Mutating a helical minibinder against a bacterial GAF domain-containing protein

The starting design was a 75-residue minibinder that laid its first two helices, and a tyrosine from its third, across two helical stretches of a bacterial GAF domain-containing protein. All structures and binding outcomes described here were computed, not measured.

Target sequence: MNEINTKSIEIPELLTSGWQTMLDLVSEDEQIPASLIMRLSESTIDVFVTSNSLYNPYFIGDKEALGKGLYCETVISTQSNLLVENALNDEQWCNNPDTNYGMISYFGCPICWPNGEPFGTICVLDSKENKYSEKLYKNLNLLRLAIEANLKSLYQLKVIEAKDKHLSRDPSLM

Starting binder sequence: MSPAAFLLTRFLARHREHKRLFAEAERSGRYSDAEVEQARINRDITFGVFSDSLRAAQADGGYADQVAEFFRLNP

The two are predicted to dock like this:
């Protein structure tokens, strides 16, 4: 089989450190406690990168089971951006597990592998009502595009590695 | 300043700061080999963030005017 298993692709530390630098700037500029990159696994959604910002309750490696109505779960399932200005005023969101972290507002974008499979989300959260700004919407989308370009490069490297493995197993093609 | 021009300007400034910090760490002799290596890594991380973000903005037609603004403001 020559299928690429995207869930097994490791993201290099140089890239995740860069992603953290992006999130730190977003949190600083928006004056919010949390900016996150979440990664979908088979049965959970995991905090993959988290901003180094004051009062951020999310730690790398935190996991939540799918099926609980998480903000990021909705972003992934709809493949659409999500804005929740105040979860406490919304029947759909008022019992969302992220409110247990004190996070009542959310904006997030889906992140996909080049084959269309979901990777996860890039998102921001606040403990206060917040509609965010056109600046934030555009810049989070730009960062999403940069992250997807990184994923494309990793994916293409795996394709190249698979082709090289086939060539070395059949020397007659050399 | 447009949102992407502002973001790119901030990323460029952060890279330039870490470029200076690495150069100082390398020249001064006041830092351990590990500290100099970390400064070099930070320079490379911030360069990657800037260059990856700029490339993404250049590849997307929706950011073209903002990229042009960025270059005008950061010659």
């Amino acid at each position: 089989m020559n299928e690429i298993n995207t869930k097994s692709i490791e993201i290099p530390e140089l890239l995740t450190s860069g992603w953290q630098t992006m999130l730190d700037l977003v949190s600083e500029d928006e004056q919010i406690p949390a900016s996150l990159i979440m990664r979908l696994s088979e049965s959970t959604i995991d905090v993959f990168v988290t901003s180094n910002s004051l009062y951020n309750p999310y730690f790398i490696g935190d996991k939540e089971a799918l099926g609980k109505g998480l903000y990021c779960e909705t972003v992934i399932s709809t493949q659409s951006n999500l804005l929740v200005e105040n979860a406490l005023n919304d029947e759909q969101w008022c019992n969302n597990p992220d409110t247990n972290y004190g996070m009542i507002s959310y904006f997030g974008c889906p992140i996909c592998w080049p084959n269309g499979e979901p990777f996860g989300t890039i998102c921001v959260l606040d403990s206060k009502e917040n509609k965010y700004s056109e600046k934030l919407y555009k810049n989070l989308n730009l960062l999403r595009l940069a992250i997807e370009a990184n994923l494309k490069s990793l994916y293409q490297l795996k394709v190249i590695e698979a082709k090289d493995k086939h060539l070395s197993r059949d020397p007659s093609l050399m | 300043m447009s949102p992407a021009a502002f973001l790119l300007t901030r990323f460029l400034a952060r890279h330039r700061e870490h470029k200076r910090l690495f150069a100082e760490a390398e020249r001064s002799g006041r830092y351990s080999d590990a500290e100099v290596e970390q400064a070099r890594i930070n320079r490379d991380i911030t360069f990657g963030v800037f260059s990856d973000s700029l490339r993404a903005a250049q590849a997307d037609g929706g950011y073209a005017d903002q990229v042009a603004e960025f270059f005008r403001l950061n010659p």

On the binder's first helix, Pro3, Ala4 and Leu7 gathered around target Asn139, while Phe11 lay against target Met22, Leu25 and Leu143. Binder Arg10 formed salt bridges with target Glu28 and Asp29, and binder Arg14 also paired with Glu28. The second helix set Ile45 against target Leu14 and Ser17, and Val49 against target Gly18, Thr21 and Met22. Further along, binder Asp52 hydrogen-bonded to target Asn150, and binder Ala56, Ala57, Asp60 and Tyr63 covered the area around target Leu142 and Leu145. Each trial was compared with the baseline, the best design up to that point.

Trial 1 combined A56L and G62A and came out far behind in the prediction. Binder Ala56 had rested against target Leu145 and Ala146, whereas Gly62 had no consistent partner. The variant could not be placed reliably on the target. Leucine may have crowded the space that alanine filled, but the two mutations could not be judged separately.

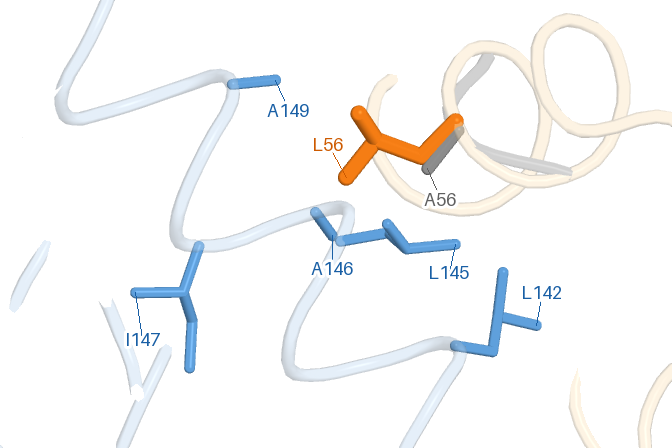
A56L overlaid on the earlier pose near target Leu145 and Ala146, with the old side chain gray, the new one orange and target residues blue. Only one of the repeated predictions is pictured each time, with dashes for its possible hydrogen bonds; only those that persist from model to model count as bonds in the text.

In trial 2, R43A was predicted to be strongly deleterious. Arg43, on the binder's second helix, had made no lasting contact with the target, yet its removal left the binding position uncertain. The contacts offered no explanation.

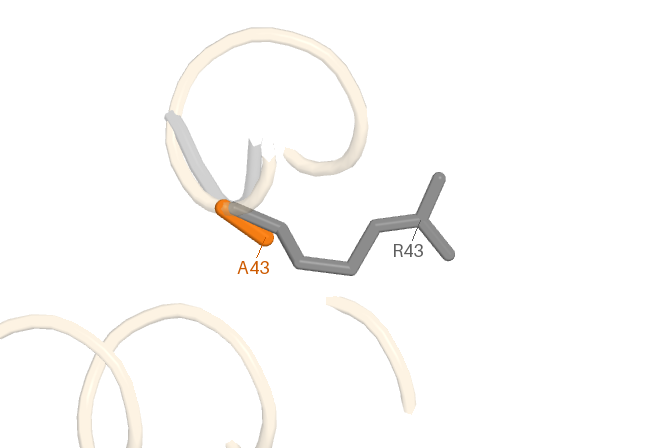
R43A overlaid on the earlier pose, with no target residue near enough to draw.

Trial 3 paired A4F with L7S and fell far behind in the prediction. The backbone of binder Ala4 had hydrogen-bonded to target Asn139, and Leu7 had leaned on target Asn139 and Leu143. No dependable complex emerged. A small polar serine would cover Leu143 poorly, although the added bulk at position 4 could also have been responsible.

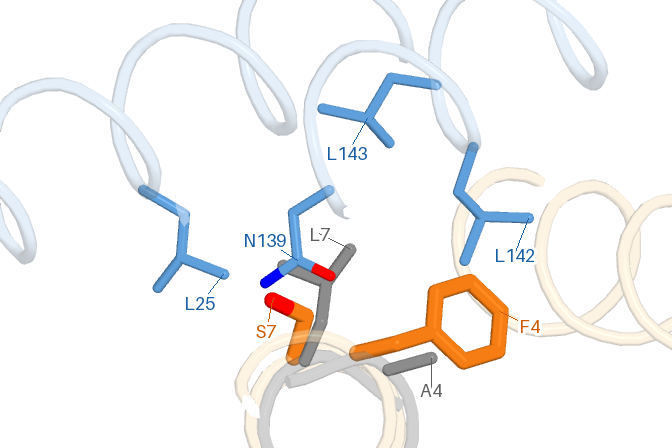
A4F and L7S overlaid on the earlier pose, with target Leu25, Asn139, Leu142 and Leu143.

F6K, in trial 4, was also predicted to be highly deleterious. Binder Phe6 had only grazed target Asp29. Lysine might have been expected to suit an acidic neighbor, but the variant found no settled position, and that faint original contact did not explain why.

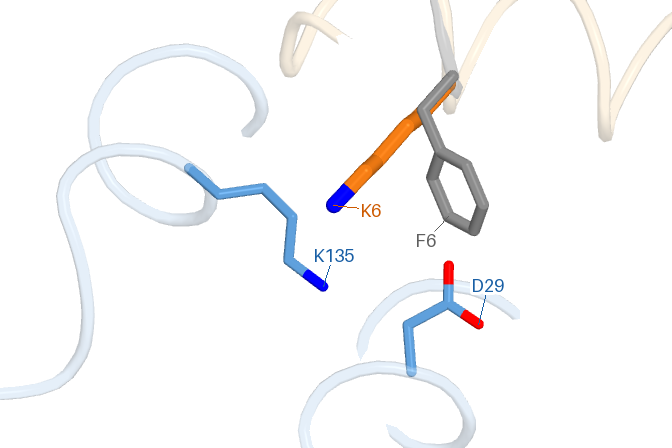
F6K overlaid on the earlier pose, with target Asp29 and Lys135.

Trial 5 made G62A alone, and it came out far behind in the prediction. Binder Gly62 had no regular target contact to lose, yet the placement again became unreliable. This mutation was therefore enough to account for trial 1, leaving the effect of A56L unknown. Such sensitivity to residues outside the interface suggested that the starting pose was only marginally favored.

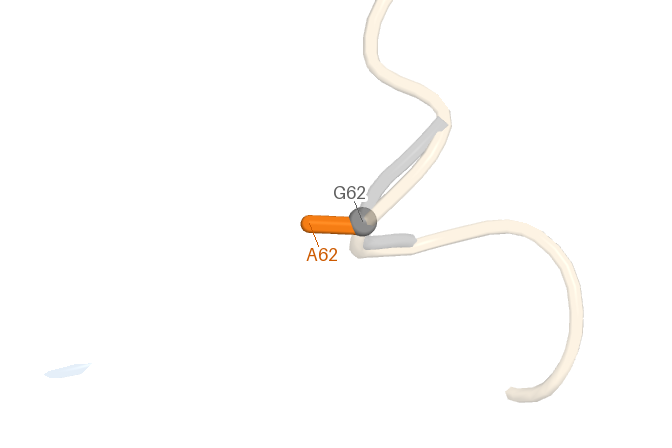
G62A overlaid on the earlier pose, with no target residue within drawing range.

Trial 6 introduced R14Q and D60E, with a large deleterious effect in the prediction. Binder Arg14 had formed a salt bridge with target Glu28, and the loop residue Asp60 had touched target Leu145. The variant had no well-defined pose. Neutral glutamine could not preserve the charge pair, but the longer acid at position 60 may have contributed too.

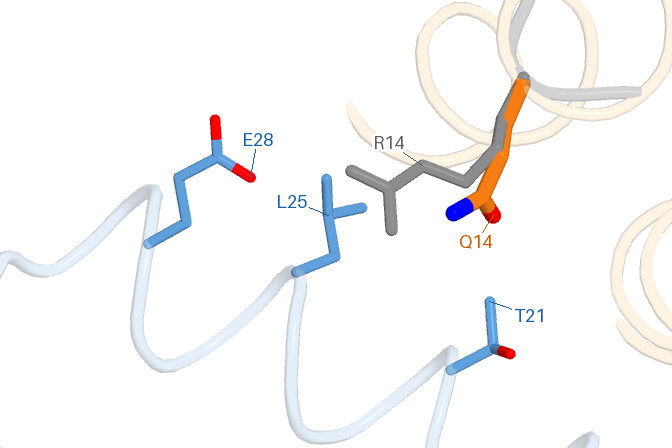
R14Q overlaid on the earlier pose, with target Thr21, Leu25 and Glu28.

Trial 7 brought together P3F and F11L and came out far ahead in the prediction. The binder shifted on the target. Pro3 had sat by target Lys135, Lys138 and Asn139, whereas Phe3 spread over target Leu25, Val26, Asp29, Asn139 and Leu143. At position 11, the smaller leucine gave up phenylalanine's contacts with target Met22, Leu25 and Leu143 and settled against Thr21.

Neighboring binder residues changed partners as well. Phe6 reached target Leu25, Arg10 reached Thr21, and Leu7 moved from Asn139 and Leu143 to Met22, while Ala4 lost its hydrogen bond to Asn139. In effect, the ring covering target Leu25 and Leu143 now came from the start of the helix. Adding a ring at one position and removing one at another may have allowed a better fit, though neither mutation was tested alone. Both were carried into the new baseline.

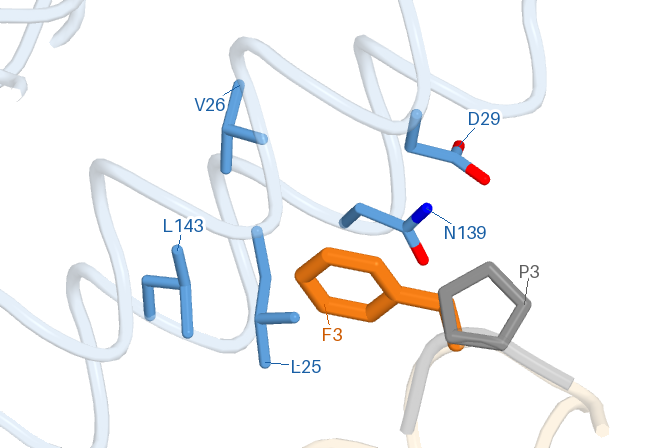
P3F with the old binder overlaid on the new pose, among target Leu25, Val26, Asp29, Asn139 and Leu143.

In trial 8, F3M with D52Q was predicted to be strongly deleterious. Binder Phe3 had covered the patch around target Leu25 and Leu143, while Asp52 had touched target Ala149 and hydrogen-bonded to Asn150. With both replaced, the complex could not be modelled with confidence. Contacts far apart on the interface had been altered together, and either change could have mattered.

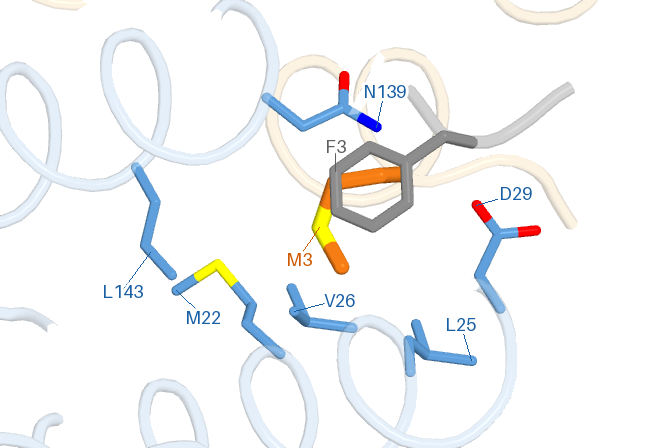
F3M beside target Met22, Leu25, Val26, Asp29, Asn139 and Leu143.

L11K and R14V, in trial 9, landed far behind in the prediction. Binder Leu11 had lain against target Thr21, and in the shifted pose binder Arg14 had hydrogen-bonded to target Ser17 and the backbone of target Leu14. The variant's placement was unresolved. Lysine brought charge to a nonpolar contact, and valine, which favors helices less than arginine, has no side-chain hydrogen-bond donor. Either could have contributed.

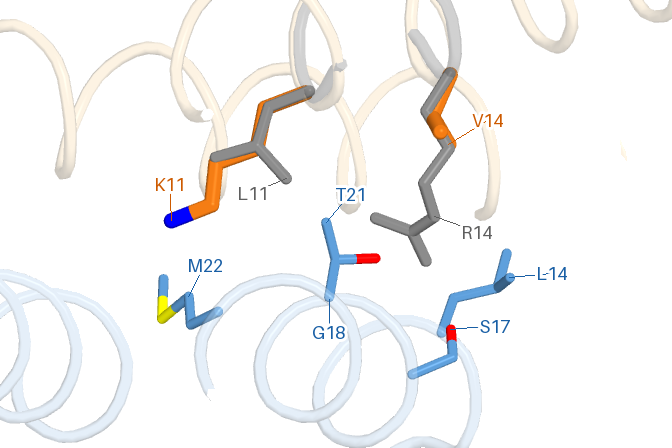
L11K and R14V overlaid on the earlier pose, with target Leu14, Ser17, Gly18, Thr21 and Met22.

Trial 10 returned to F6K, which this time was predicted to be beneficial. Binder Phe6 had rested on target Leu25. Lys6 kept that contact and added a salt bridge to target Asp29, while binder Arg10 gained one to Glu28. Lysine plausibly suited this border between nonpolar and acidic surface because it has a hydrocarbon stem and a charged tip. The contrast with trial 4 showed how much a mutation's effect could depend on the surrounding design. F6K joined the baseline.

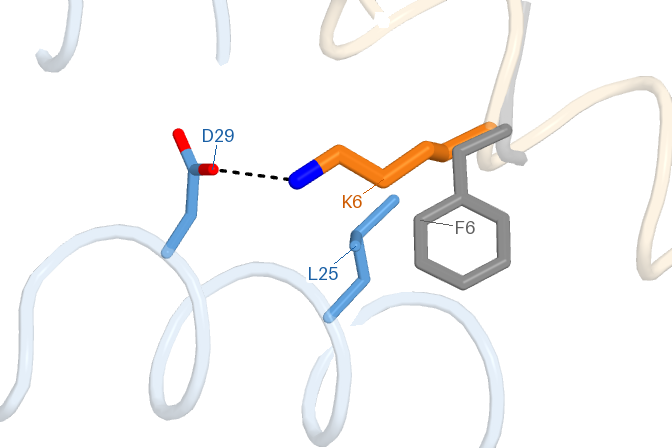
F6K next to target Leu25 and Asp29.

Trial 11 combined F3M and R10M and came out far behind in the prediction. Binder Met3 kept target Leu25 and Asn139 and touched Asp29, but lost Val26 and Leu143. Met10 lay on target Thr21 and Leu25 without arginine's salt bridge to Glu28. Binder Leu11 also left target Thr21, and Tyr63 lost its hydrogen bonds to Asn139. New contacts from binder Ala56 to target Leu145 and from Tyr63 to the Leu142 backbone apparently did not compensate.

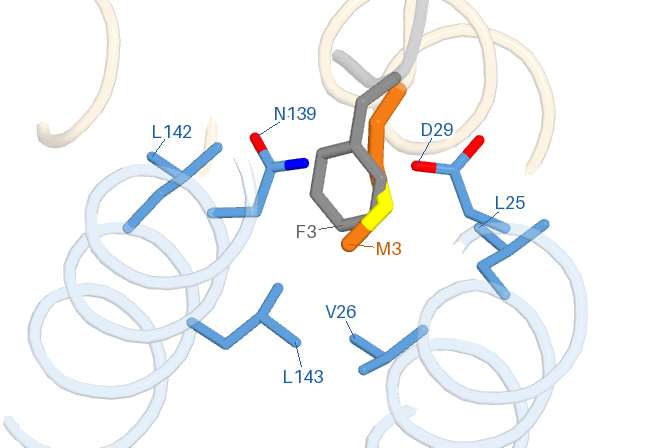
F3M among target Leu25, Val26, Asp29, Asn139 and Leu143.

The L11V and A57I pair of trial 12 was predicted to be deleterious. The shorter Val11 no longer reached target Thr21 and only brushed Met22. Ile57 pressed against target Leu142, which alanine had scarcely met, and binder Phe3 and Leu7 also gained contact there. However, binder Ile45 lost target Leu15, Ala56 lost Ala146, and Asp52 lost its hydrogen bond to Asn150. Extra packing around Leu142 seemed to come at the expense of the second helix's other contacts.

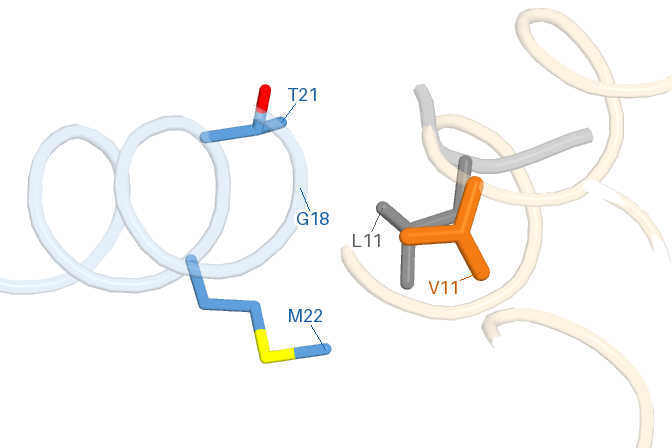
L11V near target Gly18, Thr21 and Met22.

For R14M with G62S, in trial 13, the predicted effect was neutral. Binder Met14 gave up arginine's hydrogen bonds to target Leu14 and Ser17 and only skimmed that surface. Ser62 hydrogen-bonded to target Lys138, which glycine had hardly touched, and binder Leu11 gained target Gly18. The changes may have offset one another, or each may have mattered little. The baseline was retained.

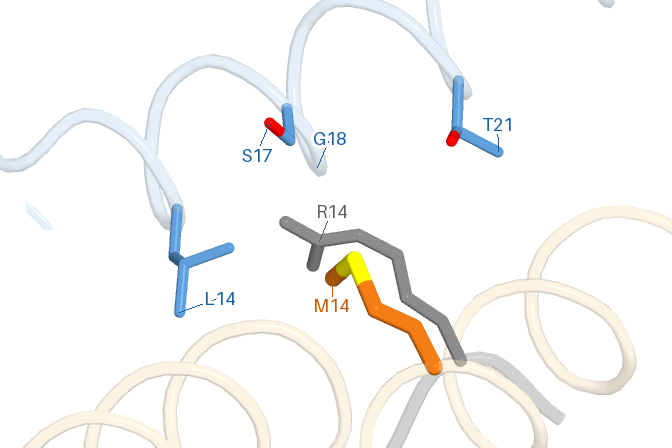
R14M near target Leu14, Ser17, Gly18 and Thr21.

Trial 14, F3M with G62E, came out behind in the prediction. Binder Met3 touched target Leu25, Val26, Asp29 and Asn139 but again missed Leu143. Glu62 lay against target Lys138 and made a backbone hydrogen bond to it, and the second helix gained contacts with target Leu145, Asn150 and Ser153. As in trial 11, binder Leu11 left target Thr21 and Tyr63 lost its bonds to Asn139. The recurring losses suggested that flexible methionine seated the binder less well than a ring, although F3M was never tested alone.

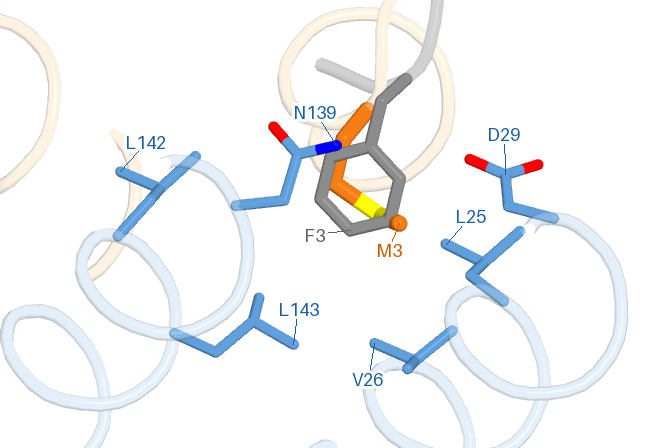
F3M with target Leu25, Val26, Asn139, Leu142 and Leu143.

F3Y, in trial 15, was predicted to be neutral. Binder Tyr3 preserved phenylalanine's packing against target Leu25, Val26, Asn139 and Leu143 and added a hydrogen bond to the backbone of target Met22. Meanwhile, binder Arg10 lost its salt bridge to target Glu28. The shared ring seemed to be the important feature, and Phe3 stayed in the baseline.

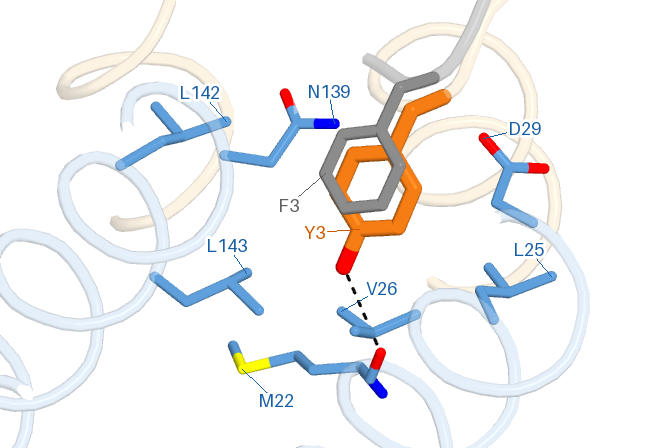
F3Y among target Met22, Leu25, Val26, Asn139 and Leu143.

Trial 16 made D52S and finished level with the baseline in the prediction. Like aspartate, binder Ser52 hydrogen-bonded to target Asn150, but it exchanged contact with Ala149 for packing and a hydrogen bond to the backbone at Ala146. Binder Gly48 gained a bond to target Asn150 and Val49 reached Gly18, while Ala56 lost Ala146. A small polar residue appeared sufficient here, even without a charge. The mutation was not kept.

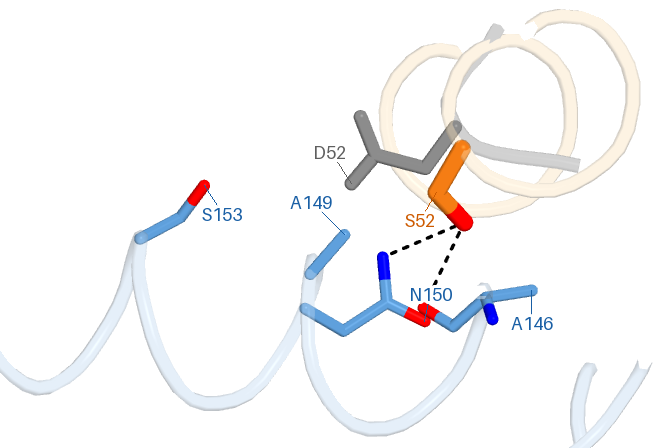
D52S beside target Ala146, Ala149, Asn150 and Ser153.

In trial 17, R10F and G62T were together predicted to be strongly deleterious. Binder Phe10 still touched target Thr21 but could not pair with Glu28, and Thr62 came to rest against target Lys138. Binder Lys6 lost target Leu25, and Leu11 lost Thr21. Since the Glu28 salt bridge had vanished without a net penalty in trial 15, disturbed packing along the first helix may also have mattered. An effect of Thr62 could not be excluded.

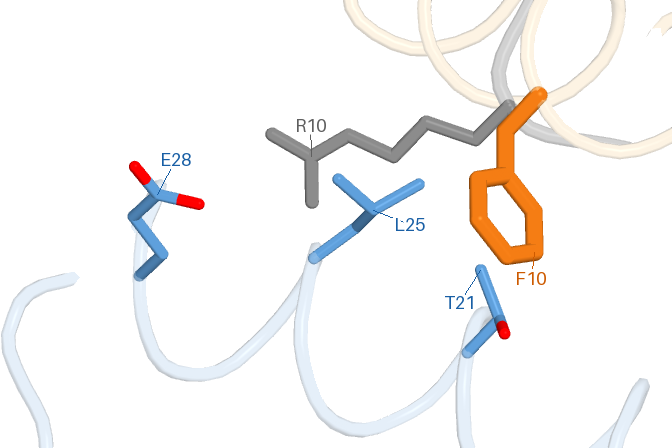
R10F near target Thr21, Leu25 and Glu28.

Trial 18 paired S53A with Y63F and was neutral in the prediction. Binder position 53 remained only lightly in contact with the target. Phe63 kept tyrosine's packing against target Lys138 and Leu142 but lost its hydrogen bonds to Lys138 and Asn139, suggesting that the ring mattered more than the hydroxyl. Neither mutation was carried forward.

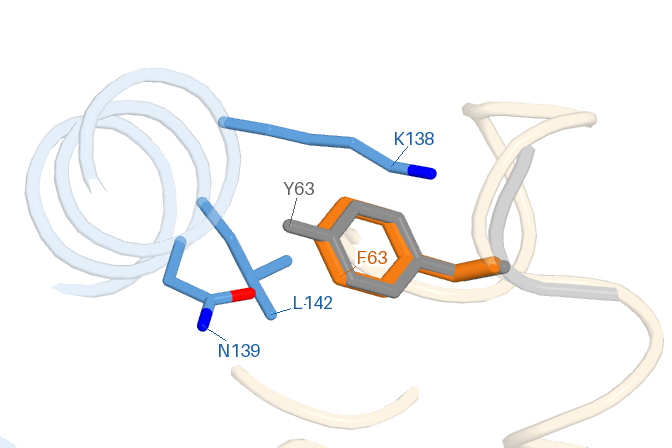
Y63F beside target Lys138, Asn139 and Leu142.

The best design was the trial 10 variant, carrying P3F, F6K and F11L. It came out far ahead of the starting design in the prediction, with a confidently modelled interface.

Final binder sequence: MSFAAKLLTRLLARHREHKRLFAEAERSGRYSDAEVEQARINRDITFGVFSDSLRAAQADGGYADQVAEFFRLNP

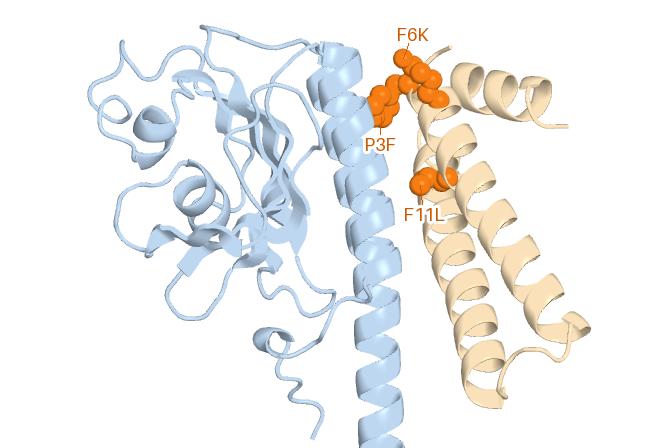
The whole final complex, with the target pale blue, the binder pale orange and side chains that differ from the start shown as orange spheres.

For this target, the predictions favored an aromatic ring at binder position 3, either phenylalanine or tyrosine, over target Leu25, Val26 and Leu143. Beside it, they favored leucines at positions 7 and 11 against target Met22, Leu25 and Thr21. In that pose, long basic side chains suited the acidic edge, with Lys6 reaching target Asp29 and Arg10 reaching Glu28. On the second helix, Ile45 and Val49 supplied nonpolar cover around target Leu14 and Leu15, though neither was varied. Position 52 accepted a small hydrogen-bonding partner for target Asn150, and position 63 accepted either tyrosine or phenylalanine against target Lys138 and Leu142.

The predictions disfavored variants with methionine at position 3, a nonpolar residue at position 10, or lysine or valine at position 11, although each was tested only alongside another mutation. Added hydrogen bonds brought no predicted gain by themselves, and variants that pulled binder position 11 away from target Thr21 consistently came out behind.